Antibody side chains at the helix and strands of an Hfq-related protein

The binder, an antibody Fv, covered a surface made of a helix, neighbouring strands and a few loop residues on a bacterial Hfq-related domain-containing protein. The helix offered several charged side chains, while the strands mixed hydrophobic groups with amides. All structures and binding effects described here were computed, not measured.

Target sequence: MTEFDTGLPSVRQVQTFIKDQQKIIIQLTTAETITGQVLWQDPQCLCVVDESNQSLLIWRQALIYIKPAP

Starting binder: VH: QVQLQQSGPRLVRPSQTLSLTCAISGDSINSYNTAWNWIRQSPSRGLEWLGYTYDPDEDDNDYAVSVKSRITVNPDTSRNQFTLQLNSVTPEDTALYYCARNGPSIPLEYWGQGTLVTVSS VL: QSALTQPASVSGSPGQSITISCTGTSSDIGNNNFVSWYQQHPDKAPKVLLYYVNRRPSGVSSRFSGSKSGNTASLTISGLQAEDQADYHCSSNLGRYVLVFGGGTKLTVL

The two are predicted to dock like this:
Amino acid sequence: MTEFDTGLPSVRQVQTFIKDQQKIIIQLTTAETITGQVLWQDPQCLCVVDESNQSLLIWRQALIYIKPAP
Amino acid sequence: QVQLQQSGPRLVRPSQTLSLTCAISGDSINSYNTAWNWIRQSPSRGLEWLGYTYDPDEDDNDYAVSVKSRITVNPDTSRNQFTLQLNSVTPEDTALYYCARNGPSIPLEYWGQGTLVTVSS
Amino acid sequence: QSALTQPASVSGSPGQSITISCTGTSSDIGNNNFVSWYQQHPDKAPKVLLYYVNRRPSGVSSRFSGSKSGNTASLTISGLQAEDQADYHCSSNLGRYVLVFGGGTKLTVL
């Protein structure tokens, strides 16, 4: 059972991206790069809407980094 | 199942403070990713967003420019509710007031039942 | 914040398709996909029909669809039914939880 530690700096930074509707770039462990906006987050996942308006439910274990898009 | 139950007076005199309460069941006011809103509706203005509170960050509130000098939205974690305070009301503040939950995915999915507030002498 | 512009009324016959427009600025609509649509029957609170331009919550009929082009978002109702007679409101989340609504559109089903 995973408890959501909302005090973590990483969780807070993602929450700021959500609130600000920040366009972001995500690097996945598969070498795939996703550009989009984070709609919500939970302990295991980020829900990201990509540039084709498709939802991606991304497990946190598949992330390498997230950065703001220009 | 989330439900929002409103309470408060229906008649307020000009220059007084309008106070409304929204009690939350089926969710917690400090739920992450969730903002709690007040919205009003009148024939002349349609739906008008007034302001929000986001309780996990207690200094995270903002308000519509049109009411910003007169409005406060406060969470009450111990009672699992939030309030609207609108100071110095005039008859133009007569409206149907709603509270509404802006959830993590679906915006404004849950609304209170509405409170028709009349401002008159 | 800018008001979103909707037609005051639209009408259609049962079985037809109709479209309701919602026009704003580039920051309201054009570069902003946090656009929602709400249906409101008389004496009831609004009910979300669409969010993020074209997403439907569970339980909302596939007859409701959404799109966006330029600074205009559109709600399309296909296979119009008598129960669709209601007010329709568009909304945009401008970021930092700030919301703006359109003036509303009254749909009459003839």
């Amino acid at each position: 059972m995973t408890e959501f530690d909302t005090g973590l700096p990483s969780v807070r930074q993602v929450q700021t991206f959500i609130k600000d509707q920040q366009k972001i770039i995500i690097q996945l462990t598969t070498a795939e790069t996703i550009t989009g906006q984070v709609l919500w987050q939970d302990p295991q996942c980020l829900c990201v809407v990509d540039e084709s308006n498709q939802s991606l439910l991304i497990w946190r274990q598949a992330l390498i980094y997230i950065k703001p898009a220009p | 199942q989330v439900q929002l139950q409103q309470s408060g007076p229906r008649l307020v005199r000009p220059s007084q403070t309008l106070s409304l309460t929204c009690a939350i069941s089926g969710d917690s006011i400090n739920s992450y990713n969730t903002a709690w809103n007040w919205i009003r509706q009148s024939p002349s203005r349609g739906l008008e967003w007034l302001g929000y509170t986001y309780d996990p960050d207690e200094d995270d509130n903002d308000y519509a420019v049109s009411v910003k000098s007169r409005i406060t939205v406060n969470p009450d974690t111990s009672r699992n509710q939030f309030t609207l305070q609108l100071n110095s009301v005039t008859p133009e503040d007569t409206a149907l007031y709603y509270c509404a939950r802006n959830g993590p995915s679906i915006p404004l999915e849950y609304w209170g039942q509405g409170t028709l507030v009349t401002v008159s002498s | 914040q800018s008001a979103l512009t909707q037609p005051a009324s639209v009408s259609g016959s049962p079985g037809q398709s109709i479209t309701i427009s919602c026009t704003g600025t580039s920051s309201d609509i054009g570069n902003n996909n946090f656009v929602s649509w709400y249906q409101q029957h008389p004496d009831k609170a609004p009910k979300v029909l669409l969010y993020y331009v074209n997403r439907r919550p569970s339980g909302v009929s596939s007859r409701f669809s959404g799109s966006k082009s330029g600074n205009t978002a559109s709600l399309t109702i296909s296979g119009l039914q008598a129960e669709d007679q209601a007010d329709y409101h568009c909304s945009s989340n401008l970021g930092r939880y700030v919301l703006v609504f359109g003036g509303g559109t009254k749909l009459t089903v003839l």

Residues were numbered sequentially along each chain, without an antibody numbering scheme. Each design was made from, and compared with, the best one so far, called the baseline. Changes were carried forward only where stated.

The first design combined heavy-chain D60Q with light-chain G95K. The aspartate had formed a salt bridge with target K19, and the glycine had grazed target K19 and Q21. Following these changes, the complex showed improved predicted binding and became the baseline. Neither new side chain made much contact, but light-chain R96 gave up its salt bridge with target D20, escaped the like charge of K19, and gained contacts with I18, Q21 and the L39 backbone. That rearrangement may have supplied the benefit, though neither change could be credited alone.

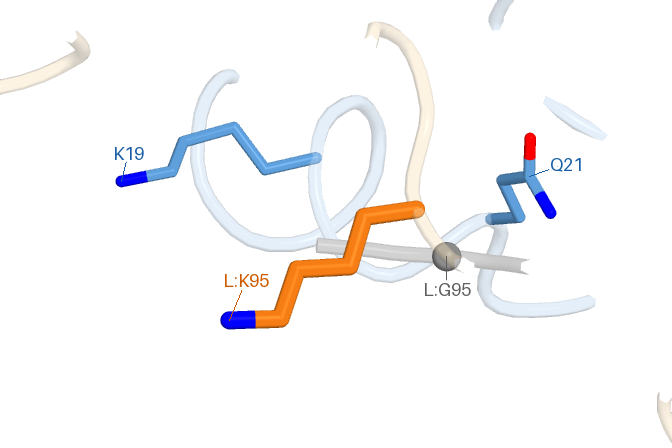
Light-chain G95K beside target K19 and Q21, with the old residue gray, the new one orange and the target's residues blue. In every panel, a dashed line is a polar contact in that particular model; the text counts only contacts that most of the models share.

Heavy-chain D57W was paired with light-chain R96F. The aspartate had lacked a steady partner, whereas the arginine had lain against target I18, K19 and L39 and hydrogen-bonded to K19, Q21 and L39. This variant was predicted to bind far less tightly than the baseline. The tryptophan reached target F4, T6, V11 and Q15, but the bonds from light-chain position 96 to Q21 and L39 disappeared. Those losses may have outweighed the added packing, or the tryptophan may itself have been unfavorable.

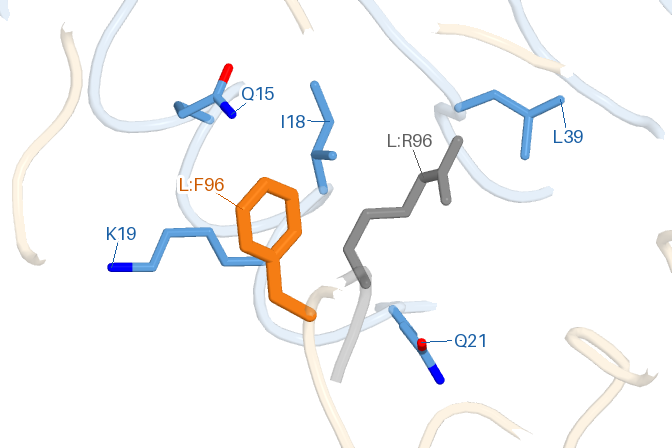
Light-chain R96F with target I18, K19, Q21 and L39.

Heavy-chain P104G and light-chain R55K replaced a proline resting on target W40 and an arginine contacting target V49, N53 and S55. Their computed effect was to leave binding about as it was. The lysine reproduced the arginine's contacts, while the glycine only brushed target L39 and W40.

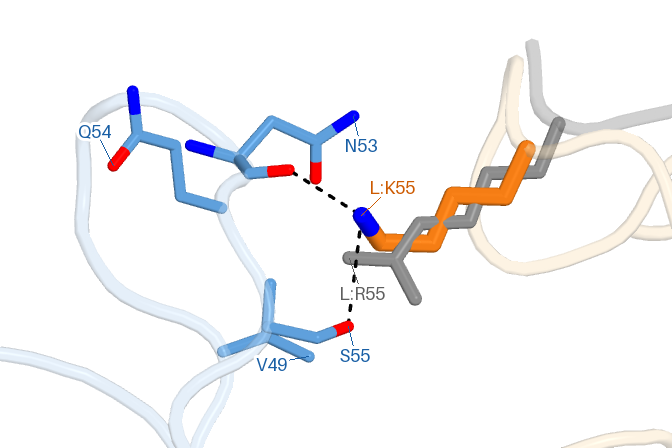
Light-chain R55K with target V49, N53 and S55.

Light-chain N54D altered an asparagine that hydrogen-bonded to target N53. Carrying this change, the modelled complex appeared about as stable as the baseline. The similarly shaped aspartate kept a bond to N53, which probably explained the tolerance.

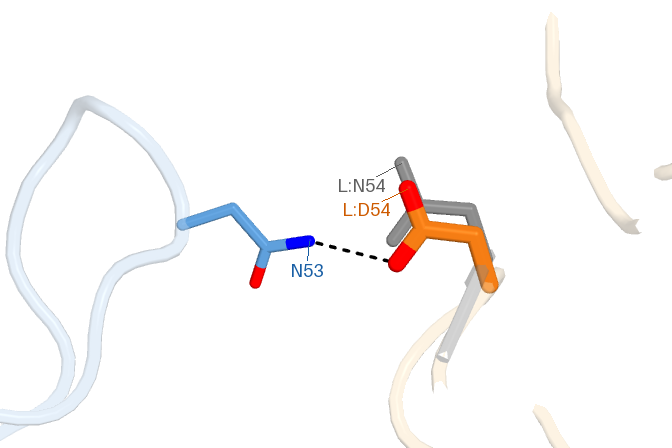
Light-chain N54D beside target N53.

Heavy-chain N102D came with light-chain N93D. The former asparagine had no lasting target contact, and the latter bonded to target Q21 through both backbone and side chain. Following these changes, the complex showed impaired predicted binding. Heavy-chain D102 remained out of contact, light-chain D93 scarcely reached Q21, and light-chain R96 lost its backbone bond to Q21. A looser hold on that glutamine was a plausible cause, although the two changes were not separated.

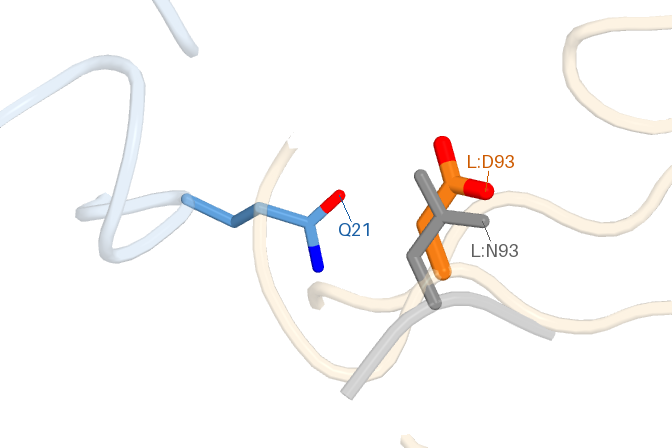
Light-chain N93D beside target Q21.

Light-chain R96K exchanged the arginine spanning target I18, K19, Q21 and L39 for another cation. The variant was expected to bind about as tightly as the baseline. Lysine lost the packing against L39 but preserved all three hydrogen bonds, suggesting that either long, positive side chain could serve.

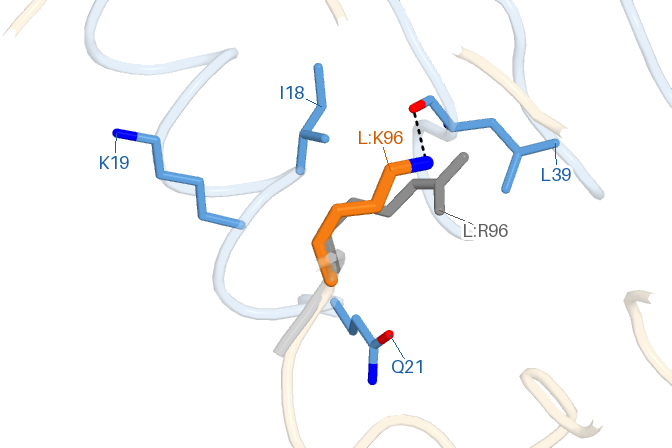
Light-chain R96K with target I18, K19, Q21 and L39.

Light-chain N32L replaced an asparagine in glancing contact with target Q21. Its predicted effect was to weaken binding. Leucine only skimmed target Q21 and Q37, and light-chain Y52 lost its contacts with target Q37, V49 and N53. This indirect loss apparently outweighed gains elsewhere, including a salt bridge from heavy-chain E58 to target R12.

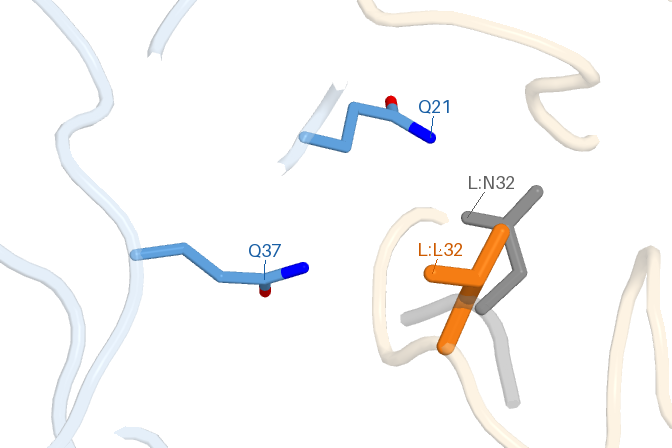
Light-chain N32L near target Q21 and Q37.

Heavy-chain Q60L changed a glutamine that hardly reached target K19. With leucine there, the modelled complex appeared about as stable as the baseline. The leucine settled against K19, while light-chain R55 lost its packing with target V49, so gain and loss may have cancelled.

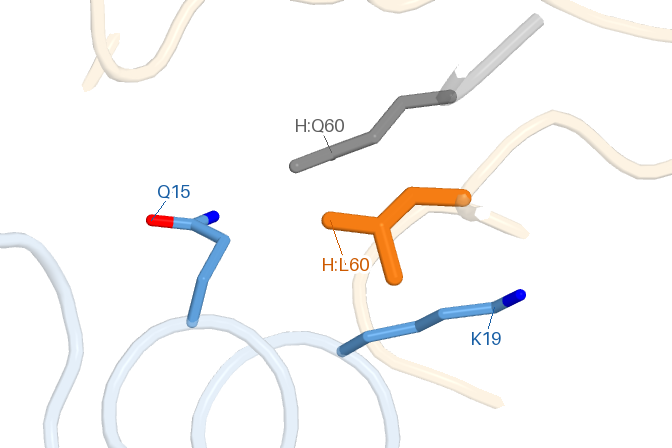
Heavy-chain Q60L near target Q15 and K19.

Light-chain N93W and K95A replaced the asparagine bonded to target Q21 and the lysine grazing target K19 and Q21. Following these changes, predicted binding was severely impaired. No reliable arrangement of the complex emerged, so contacts could not explain the result. Tryptophan may have been too bulky for the site, but that remained conjecture.

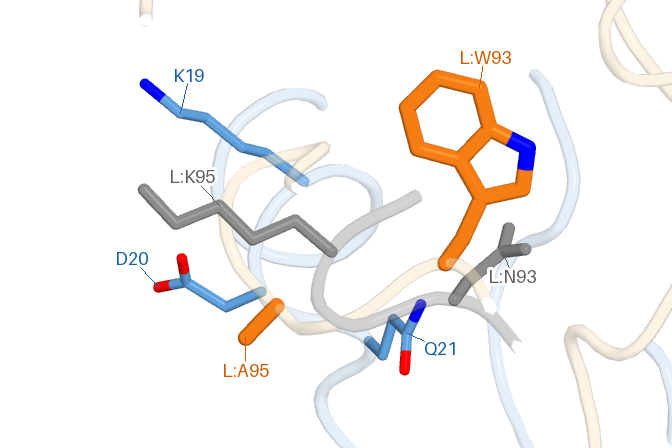
Light-chain N93W and K95A with target K19, D20 and Q21.

Light-chain R96Q put a neutral amide in place of the arginine contacting target I18, K19, Q21 and L39. This variant was predicted to bind less tightly than the baseline. Like phenylalanine, glutamine held on to I18 and K19 but lost the bonds to Q21 and L39. Since lysine had kept both, the position seemed to need length and positive charge, with polarity alone insufficient.

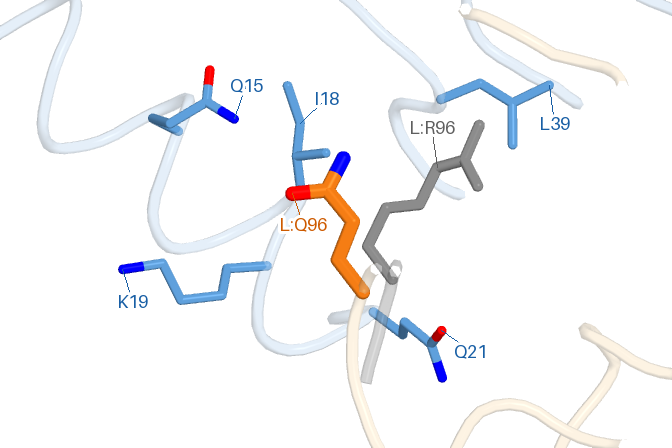
Light-chain R96Q with target I18, K19, Q21 and L39.

Light-chain K95S shortened the lysine at the fringe of target K19 and Q21. The change left computed binding essentially as it was. Serine made similarly faint contacts. Light-chain R96 lost its bond to the target L39 backbone, as it had with light-chain N54D, suggesting that this one bond was dispensable.

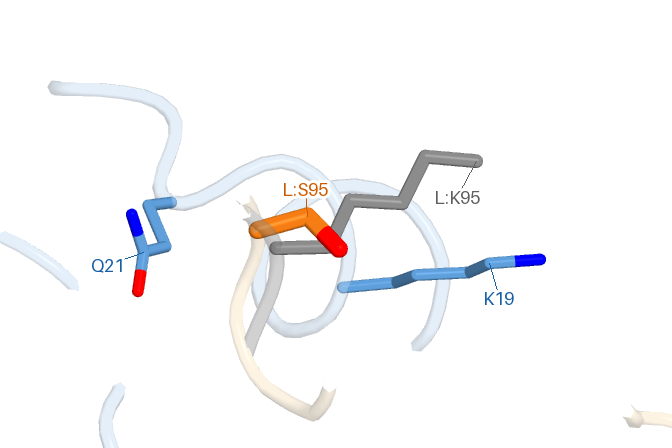
Light-chain K95S near target K19 and Q21.

Light-chain R55L replaced an arginine that lay against target V49 and hydrogen-bonded to target S55 and the N53 backbone. Carrying leucine, the modelled complex appeared more stable and became the baseline. Both hydrogen bonds vanished, but the V49 contact remained and light-chain Y52 gained packing against target Q37. A compact hydrophobic group probably suited the valine, while the polar bonds may have offered little advantage over bonds to water.

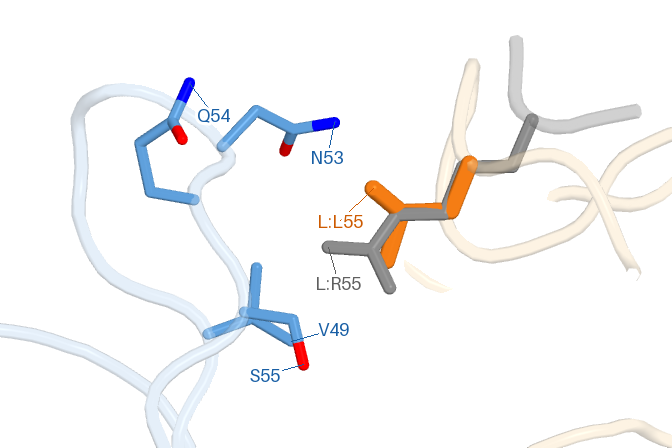
Light-chain R55L with target V49, N53 and S55.

Heavy-chain Y32L removed a ring resting on target F4 and T6. Following the change, the complex showed roughly unchanged predicted binding. Leucine kept F4 and traded T6 for target D42, so an aromatic ring seemed unnecessary.

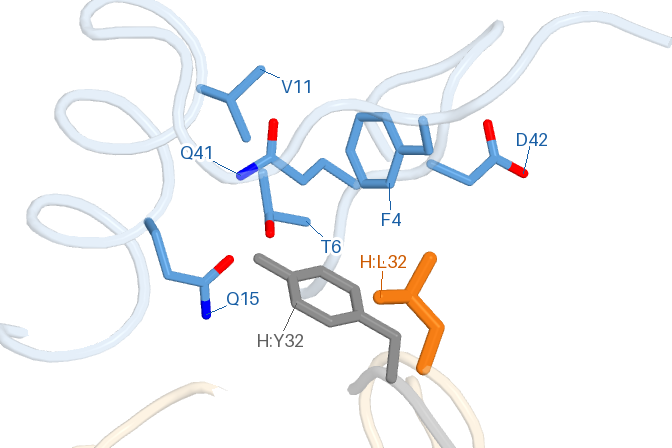
Heavy-chain Y32L with target F4, T6 and D42.

Light-chain F34S was combined with light-chain N54H. The phenylalanine had covered target Q21, Q37 and L39, and the asparagine had bonded to target N53. The variant was predicted to bind far less tightly than the baseline. Histidine still engaged N53, but serine made no steady contact, and light-chain Y52 lost its hold on Q37 and its backbone bond to N53. Removing the broad ring was the likelier cause, though it was not tested alone.

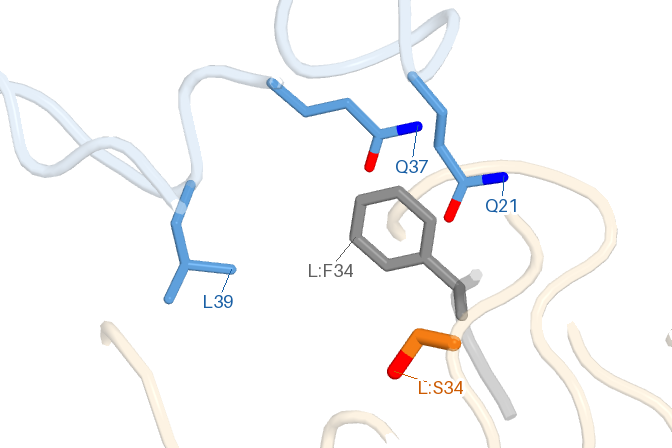
Light-chain F34S with target Q21, Q37 and L39.

Heavy-chain Y52T replaced a tyrosine that only brushed target K19. Its computed effect was to strengthen binding, and this design became the baseline. Threonine had no steady target contact, but heavy-chain Y54 now lay against K19 and hydrogen-bonded to it, and light-chain K95 formed a salt bridge with target D20. The smaller residue may have given its neighbours room to settle against the helix.

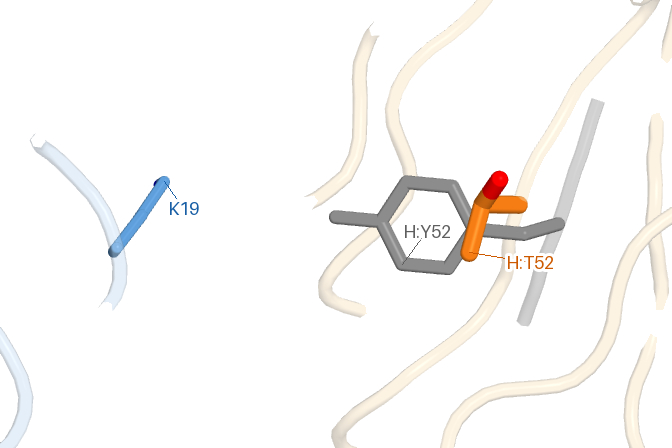
Heavy-chain Y52T near target K19.

Heavy-chain N102D was paired with light-chain L55R, changing an asparagine without a steady partner and the leucine on target V49. With both changes, the modelled complex appeared less stable than the baseline. Arginine again bonded to target N53 and S55, while light-chain Y52 lost its packing with target Q37 and its backbone bond to N53. This fitted the earlier preference for leucine, although the aspartate, still out of contact, could also have contributed.

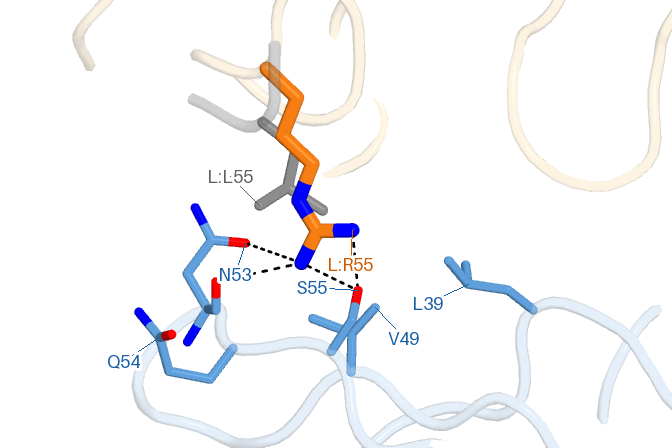
Light-chain L55R with target V49, N53 and S55.

Heavy-chain Y32W enlarged the ring lying on target F4 and T6. Following this change, predicted binding stayed about the same. Tryptophan added contact with target Q15, while light-chain K95 lost its salt bridge with target D20. Together with the leucine variant, this suggested a position tolerant of several hydrophobic shapes.

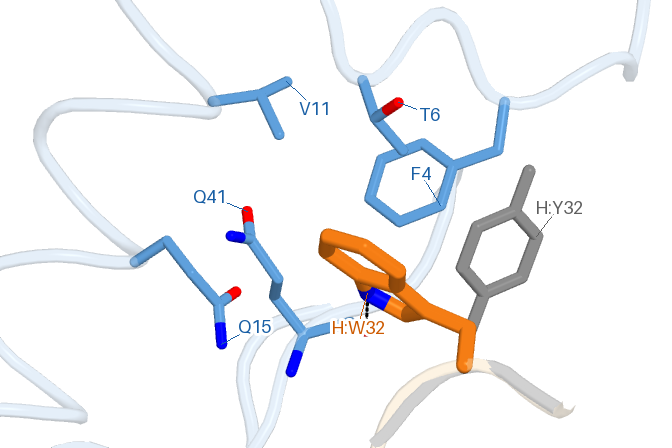
Heavy-chain Y32W with target F4, T6 and Q15.

The best design overall carried heavy-chain Y52T and D60Q with light-chain R55L and G95K, and it was predicted to bind far better than the starting antibody.

Its sequence: VH: QVQLQQSGPRLVRPSQTLSLTCAISGDSINSYNTAWNWIRQSPSRGLEWLGTTYDPDEDQNDYAVSVKSRITVNPDTSRNQFTLQLNSVTPEDTALYYCARNGPSIPLEYWGQGTLVTVSS VL: QSALTQPASVSGSPGQSITISCTGTSSDIGNNNFVSWYQQHPDKAPKVLLYYVNLRPSGVSSRFSGSKSGNTASLTISGLQAEDQADYHCSSNLKRYVLVFGGGTKLTVL

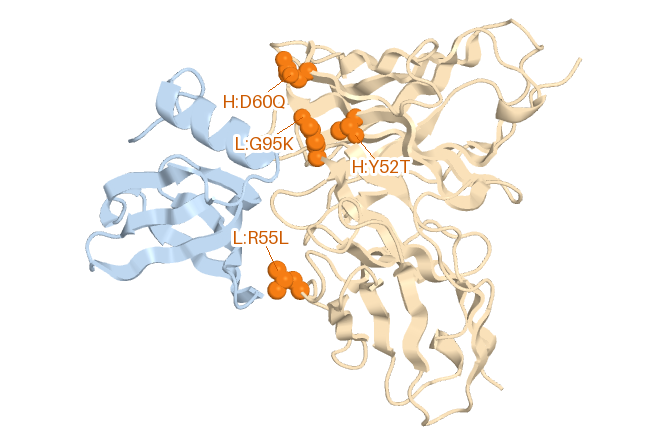
The whole final complex, with the target pale blue, the binder pale orange and the side chains that differ from the start as orange spheres.

Over the target's strands, the predictions favored aromatic and hydrophobic cover: light-chain F34 on target Q37 and L39, light-chain Y52 across target Q37, V49 and N53, and leucine at light-chain position 55 against V49. Around the helix and its adjoining loop, they favored arginine or lysine at light-chain position 96, asparagine at light-chain position 93 beside target Q21, and a small residue at heavy-chain position 52, with heavy-chain Y54 meeting target K19. Heavy-chain position 32 accepted tyrosine, leucine or tryptophan against target F4.

The predictions argued against a neutral residue at light-chain position 96, leucine at light-chain position 32, and combinations that removed the light-chain F34 ring or loosened the backbone bonds to target Q21. They repeatedly favored side chains that left their neighbours well seated, even at the price of a direct salt bridge or hydrogen bond.